Researcher: This site on a DinB family protein mixes exposed hydrophobic side chains with charged ones, across helices and loops. How does a minibinder cover the greasy parts while accommodating the charges?

The target is MNNLINDIRDTAAALQEALSAFDPESFNVVPYAGSWTAGQVTDHLVKAGGVTRILHGRTVPTQRRPDEKVEMLRHIFLDFNAKMKAPDFIVPGDGPFVFSEQIATLTDIWGGIAESSRTLDPTLTCADMELPVFGLLTRLEWISFYMVHTQRHIHQLHRIQTALRRRAVHS

The starting binder is FDLDSLEESLERFFSGFFGDGDDDDDDSEEAREQIESILRRFRELEDSGDEQEAIRFVIQVLMFM

The predicted pose of the binder on its target:
């Protein structure tokens, strides 16, 4: 439990730090052909923030170790050597995105996750939704999924920022 | 793995995170088209009998949503 609360704080802080490398203009710049903008990455992070609805949905008692699936989630999603290119038919939102609004929305989402981790029983199974491949998850496992998903996108934001800096040097 | 059950969970999951909303929104129509494309690709992999590739495809979708 203490590790979960610390991990939530650390992931939220890492996201804010990664976003701090951008400004309202660079937020919407395509860094290279085929890449998303930082704004488009945040649009997907906002949509994936729908996990908060699942945390507040129906729950049932858990018939296994409540953190049983966390190791596999981390193993699969934190392998940054896996292919990083989105499938051709996963299309980002159009944008342009307002930098300050995306930051505020993500701050609210992460604040809600932190509050849920303090006020809701993290060991209960969320009954409203399965994660494909992984099945039904506990609250703590859904939060862990959102954390590793966010960590993948933090890695993506770092690559976008590096590419934008390289463009500035060579133009 | 039961691939029919995986297909259903994929559809429900993607619709819940990206397709939720009123049908008269342009963003909602784009989300439905993406869901249909994801499911079409999944069915192609299922029909070819390559269970591992179908599962890997779903994980790729989860990574980029």

Modeller: Both the structures and the outcomes here are computational predictions about the interface, not measurements.

Researcher: What happens to binding with the binder edits Leu10Phe, Gly16Pro and Phe64Val?

Modeller: Predicted binding gets much weaker. In helix 1, Pro16 loses glycine's backbone hydrogen bond to target Arg53, and its neighbours lose packing, perhaps because proline distorts the helix. In helix 3, Val64 keeps target Ala86 and gains Trp36 but leaves Met84, Lys85 and Pro87.

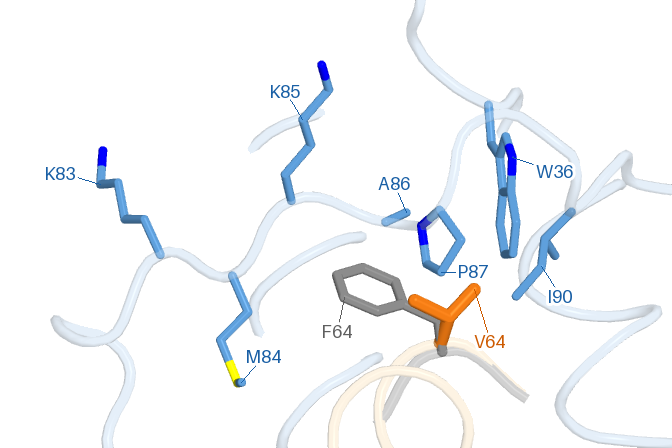
Phe64Val, old side chain gray and new orange, with target residues including Trp36 and Ala86 in blue. Here and below, any dashes link polar atoms that lie close in one sampled model; the text follows the consensus of the predictions, so the two can differ.

Researcher: Is the Phe13Leu, Phe18Gln and Leu62Phe design predicted to bind more strongly?

Modeller: No, far more weakly. Originally, Phe13 nestles against target Met129, Leu131, Pro132, Trp142 and Phe145, Phe18 meets target Lys47, and Leu62 meets target Phe77. The new design cannot be placed reliably, so its contacts offer no explanation.

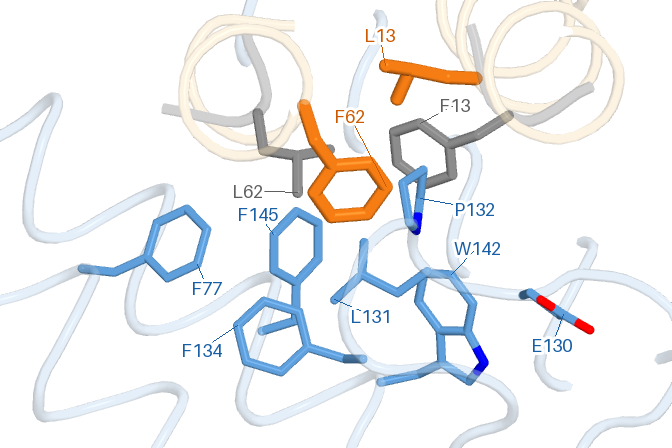
Leu62Phe and Phe13Leu overlaid on the earlier pose, with target Phe77, Pro132 and Trp142.

Researcher: If we make Gly16Phe, Phe17Ile and Met63Lys, do we lose affinity?

Modeller: No, we gain predicted affinity, and this becomes the baseline. Phe16 adds packing against target Arg53, Ile54 and Met129, while Ile17 retains target Gly50 and Val51. Lys63 keeps methionine's contacts and hydrogen-bonds to the backbone of target Ile76, despite the target's positive Arg152 nearby. The added hydrophobic cover and hydrogen bond may both help.

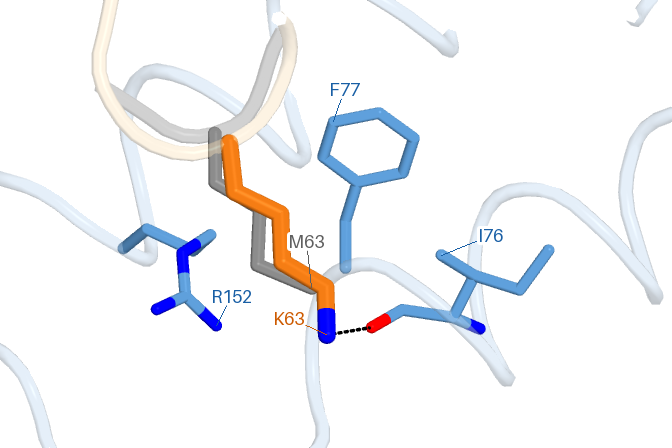
Met63Lys with target Ile76, Phe77 and Arg152.

Researcher: Would Gln60Glu, Leu62Tyr and Lys63Gly leave binding unaffected?

Modeller: No, modelled binding drops sharply. Tyr62 keeps target Pro132 but loses Phe77, Leu131 and Phe134, while Gly63 gives up lysine's packing and hydrogen bond. Position 60 stays peripheral. Helix 3 seems to lose much of its grip.

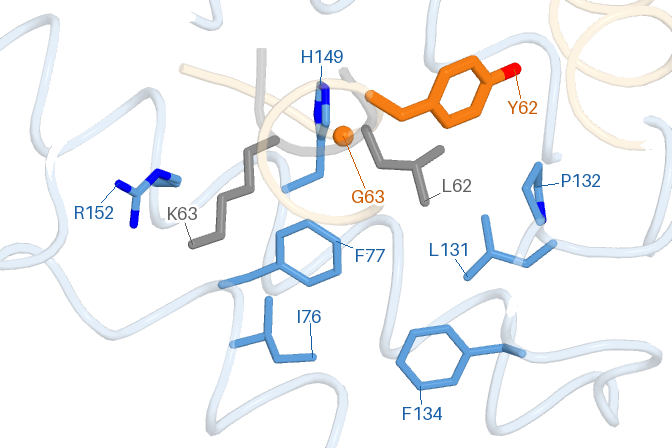
Lys63Gly and Leu62Tyr with target Ile76, Phe77 and Pro132.

Researcher: What happens with Phe13Thr, Arg41Tyr and Phe57Tyr?

Modeller: Binding is predicted to weaken greatly. Thr13 hydrogen-bonds to the backbone of target Glu130 but abandons Val51, Met129, Leu131 and Trp142. Both tyrosines lie against target Phe89, apparently too little to compensate for uncovering that hydrophobic cluster.

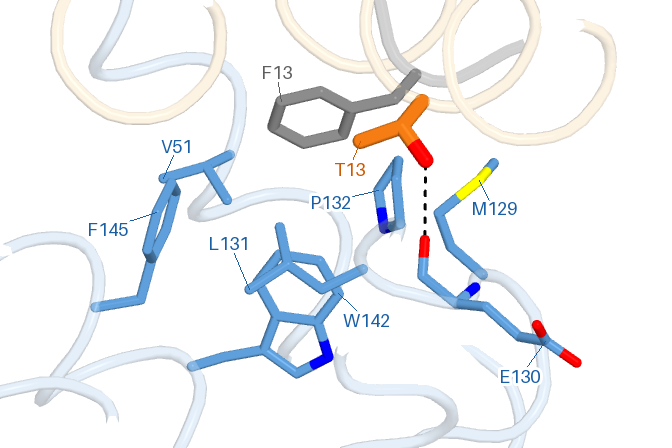
Phe13Thr with target Met129, Glu130 and Trp142.

Researcher: Does the Arg12Met, Ile17Ser and Phe18Leu design bind more strongly?

Modeller: No, it is predicted to bind more weakly. Met12 settles against target Met129, but Ser17 loses target Gly50 and Val51, and Leu18 leaves target Lys47. This end of helix 1 may need more nonpolar bulk.

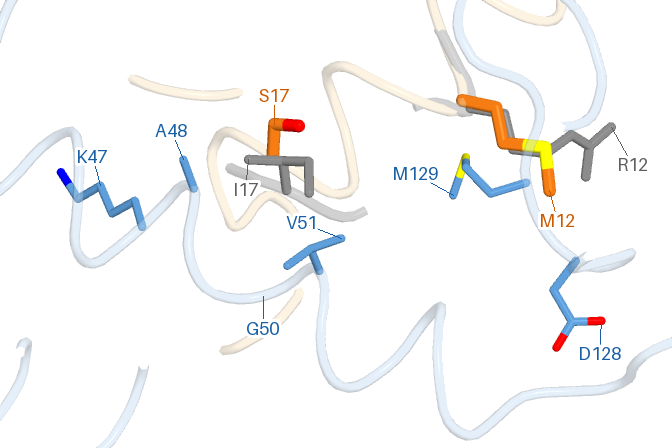
Ile17Ser and Arg12Met with target Gly50, Val51 and Met129.

Researcher: Do Ile17Tyr, Phe64Val and Met65Lys cost affinity?

Modeller: Yes, computed affinity falls. Tyr17 shifts from target Gly50 and Val51 to Lys47 and Ala48, and Val64 loses most of phenylalanine's packing. Terminal Lys65 moves its backbone hydrogen bond from target His44 to His149. No single cause stands out.

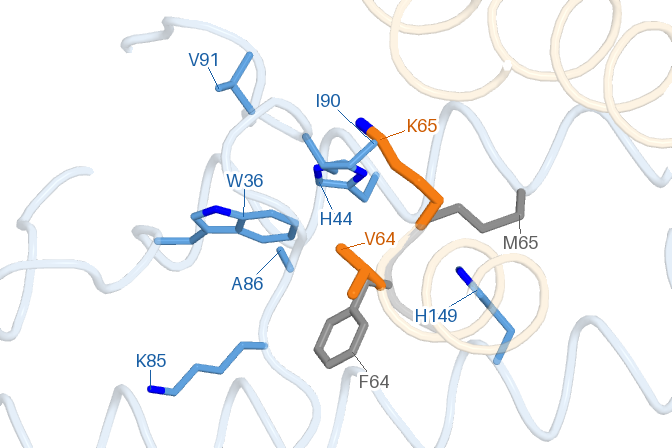
Phe64Val and Met65Lys with target Trp36, His44 and His149.

Researcher: Is it true that Phe13Leu, Phe16Tyr and Val58Leu leave binding unaffected?

Modeller: No, predicted binding drops steeply. Tyr16 preserves phenylalanine's contacts, but Leu13 loses target Val51 and Leu131, and Leu58 moves from target Val133 to Pro132. Leucine may be too small to fill the space around position 13.

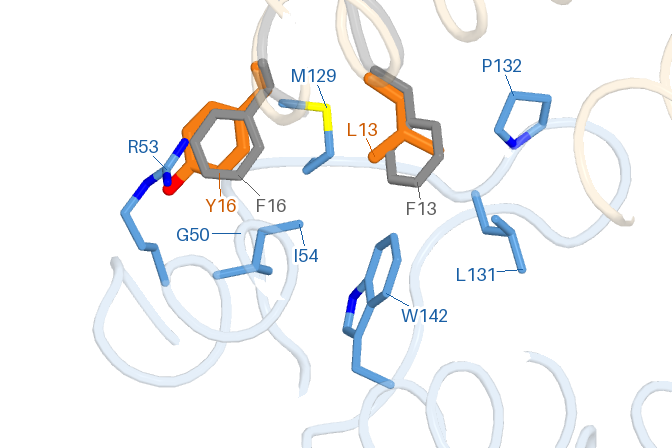
Phe13Leu and Phe16Tyr with target Arg53, Leu131 and Trp142.

Researcher: What if we go with Leu10Gln, Gln34Phe and Phe64Asn?

Modeller: Predicted binding is roughly unchanged, so the baseline stays. Gln10 rests more fully on target Pro132, and Phe34 in helix 2 on target Phe89 and Ile90. Asn64 retains only target Ala86. Either gains offset losses, or the ring at 64 matters little.

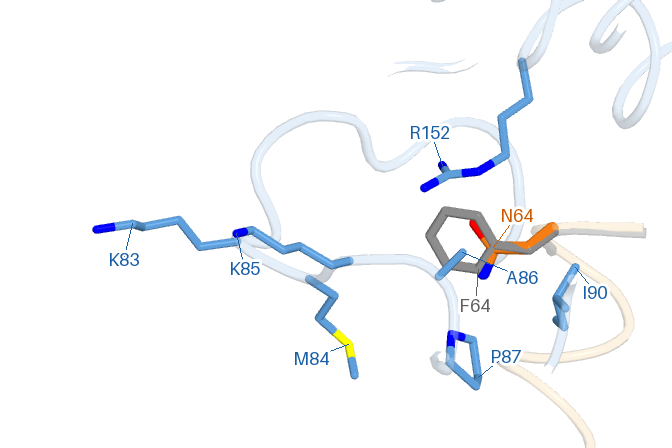
Phe64Asn with target Met84, Ala86 and Pro87.

Researcher: Is the Phe16Leu, Ile17Asp and Ile59Val design predicted to bind more strongly?

Modeller: No, much more weakly. Leu16 loses packing with target Arg53 and Ile54, Asp17 with target Gly50 and Val51, and Val59 with target Ile76. All reduce hydrophobic cover, and aspartate is probably costly to withdraw from water here.

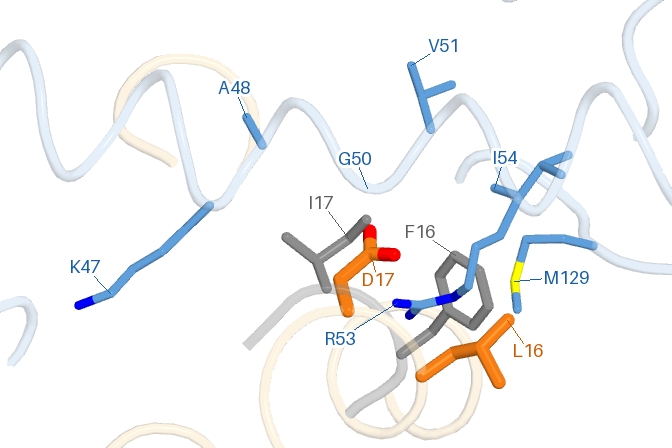
Phe16Leu and Ile17Asp with target Val51, Arg53 and Ile54.

Researcher: If we make Leu10Phe, Ile55Glu and Lys63Phe, do we lose affinity?

Modeller: Yes, expected affinity falls a long way. Phe10 meets target Pro132 and Phe63 keeps lysine's packing, though not its bond to target Ile76. Meanwhile, binder positions 55, 58 and 59 all lose target Val133, suggesting that glutamate disrupts a shared hydrophobic patch.

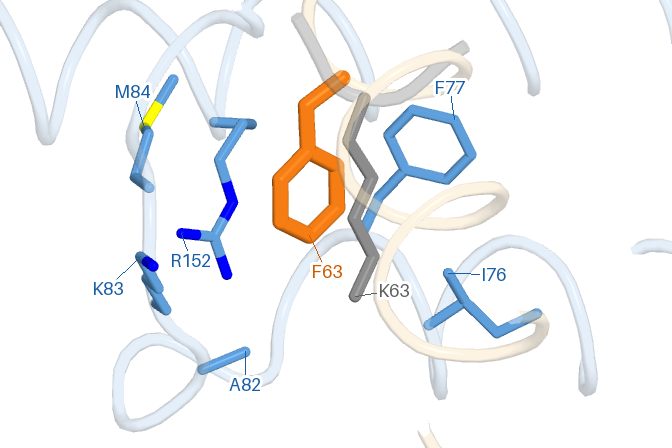
Lys63Phe with target Ile76, Phe77 and Ala82.

Researcher: Would Leu6Ala, Arg12His and Ile59Leu leave binding as it is?

Modeller: No, modelled binding drops. Ala6, early in helix 1, no longer reaches target Pro132 and Val133. That loss may outweigh His12 leaning on target Met129 and Leu59 adding target Phe134.

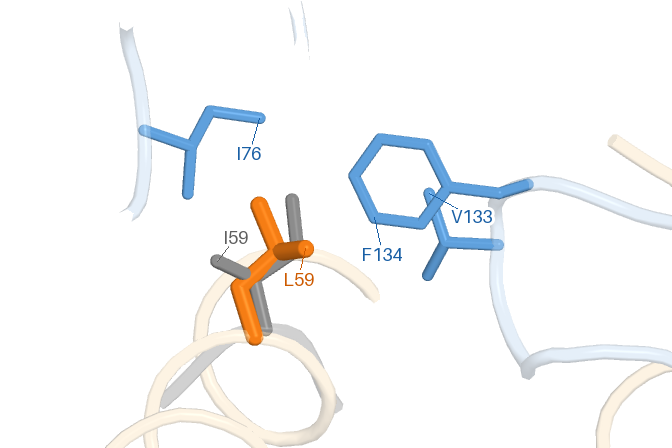
Ile59Leu with target Ile76, Val133 and Phe134.

Researcher: What happens with Ser9Glu, Phe13Leu and Phe64Tyr?

Modeller: Predicted binding gets weaker. Glu9 brings negative charge beside target Glu130, Leu13 loses target Val51, Leu131 and Trp142, and Tyr64 loses target Met84 and Lys85. Repulsion and thinner packing could both contribute.

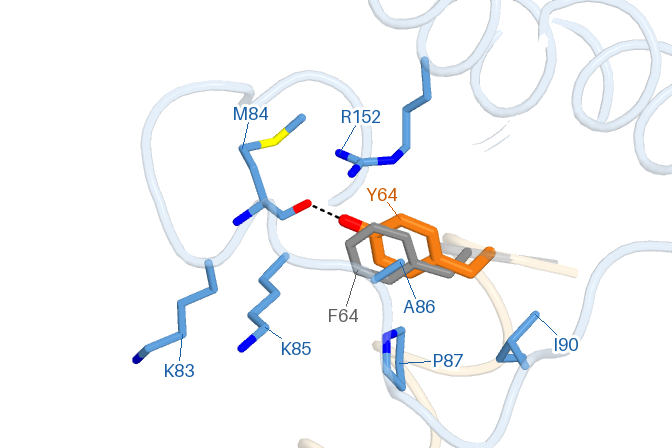
Phe64Tyr with target Ala86, Pro87 and Ile90.

Researcher: Does the Ser9Arg, Gln60Glu and Phe64Ala design bind more strongly?

Modeller: No, predicted binding is comparable, and the baseline stays. Arg9 forms a salt bridge with target Glu130, and Glu60 meets target Met84. Ala64 only grazes the target, again suggesting that phenylalanine's packing there is dispensable or replaceable.

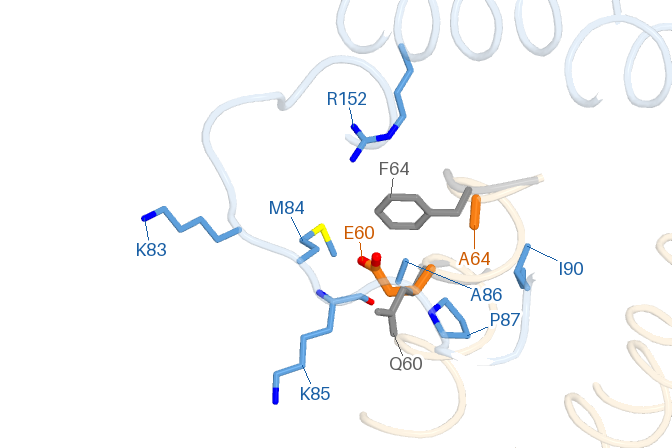
Phe64Ala and Gln60Glu with target Met84, Pro87 and Ile90.

Researcher: Do we lose affinity with Phe1Met, Glu30Arg and Phe64Ala?

Modeller: No, computed affinity rises, making this the baseline. In helix 2, Arg30 replaces a like-charge pairing with a salt bridge to target Asp94 and also touches target Val91. Met1 remains marginal, and Ala64 keeps only target Ile90. The charge reversal is a plausible contributor, though no design isolates it.

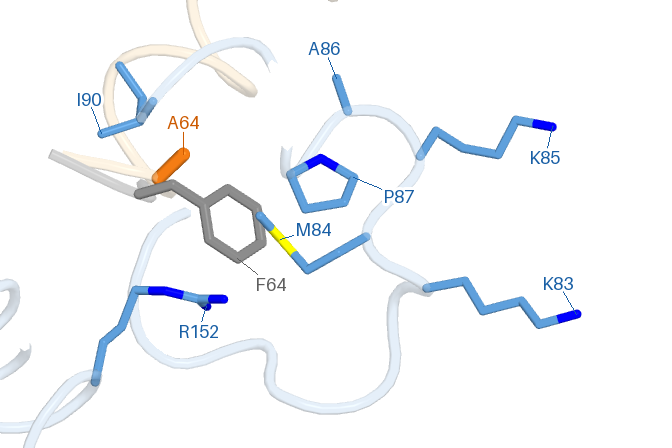
Phe64Ala with target Met84, Ala86 and Ile90.

Researcher: Is binding unaffected by Phe16Pro, Gly21Glu and Lys63Met?

Modeller: No, it is predicted to drop sharply. Pro16 loses target Gly50, Arg53 and Ile54 and may strain the helix. Met63 keeps its packing but lacks lysine's hydrogen bond to target Ile76. In a binder loop, position 21 makes no lasting contact either way.

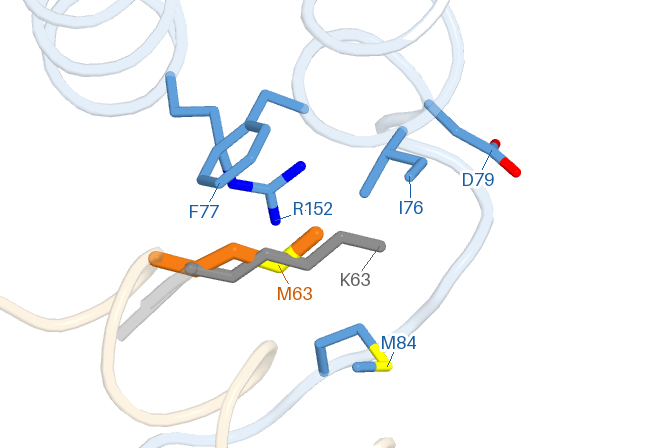
Lys63Met with target Ile76, Phe77 and Met84.

Researcher: What happens with Gln34Ser, Glu36Arg and Ser37Ala?

Modeller: Predicted binding hardly changes, and the edits are not kept. Ser34 trades packing against target Ile90 for a hydrogen bond to the backbone of target Phe89, which Ala37 now touches too. Position 36 stays out of the interface. These helix 2 changes may simply balance.

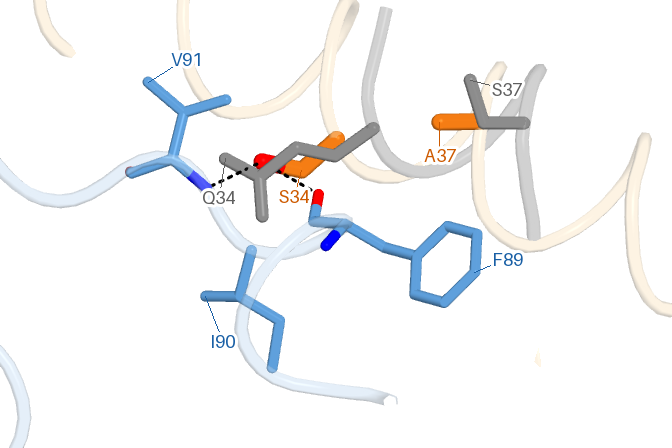
Gln34Ser and Ser37Ala with target Phe89, Ile90 and Val91.

Researcher: Which design comes out best overall?

Modeller: The one carrying Phe1Met, Gly16Phe, Phe17Ile, Glu30Arg, Met63Lys and Phe64Ala. It is predicted to bind far better than the start, with a confidently modelled interface.

Its sequence is MDLDSLEESLERFFSFIFGDGDDDDDDSERAREQIESILRRFRELEDSGDEQEAIRFVIQVLKAM

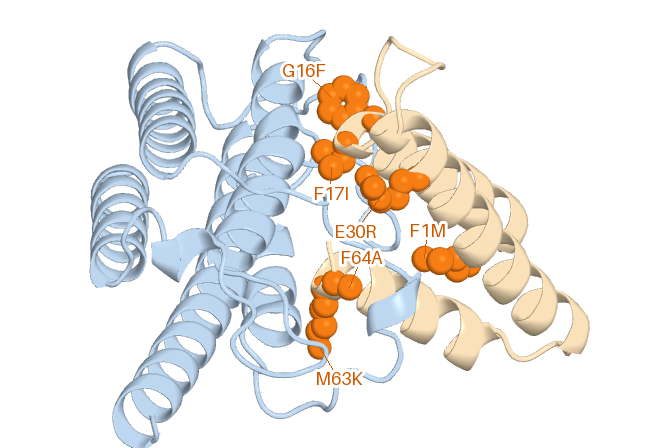
The final complex, target pale blue and binder pale orange, with side chains that differ from the start as orange spheres.

Researcher: So what does this target want from a binder?

Modeller: The predictions favor broad hydrophobic cover, although grouped edits make each preference an inference. On helix 1, that means Leu6 against target Pro132 and Val133, Phe13 in the cluster around target Trp142, Phe16 over target Ile54, and bulky nonpolar residues at 17 and 18. On helix 3, it means aliphatic residues at 55, 58 and 59 around target Val133, and Leu62 against target Phe77.

They also favor well-placed polar groups: Lys63 reaching the backbone of target Ile76, and Arg30 opposite target Asp94. Binder position 64 can be as small as alanine. They disfavor shrinking Phe13, proline at 16, aromatic residues at 62, and acidic residues at 17, at 55 or beside target Glu130.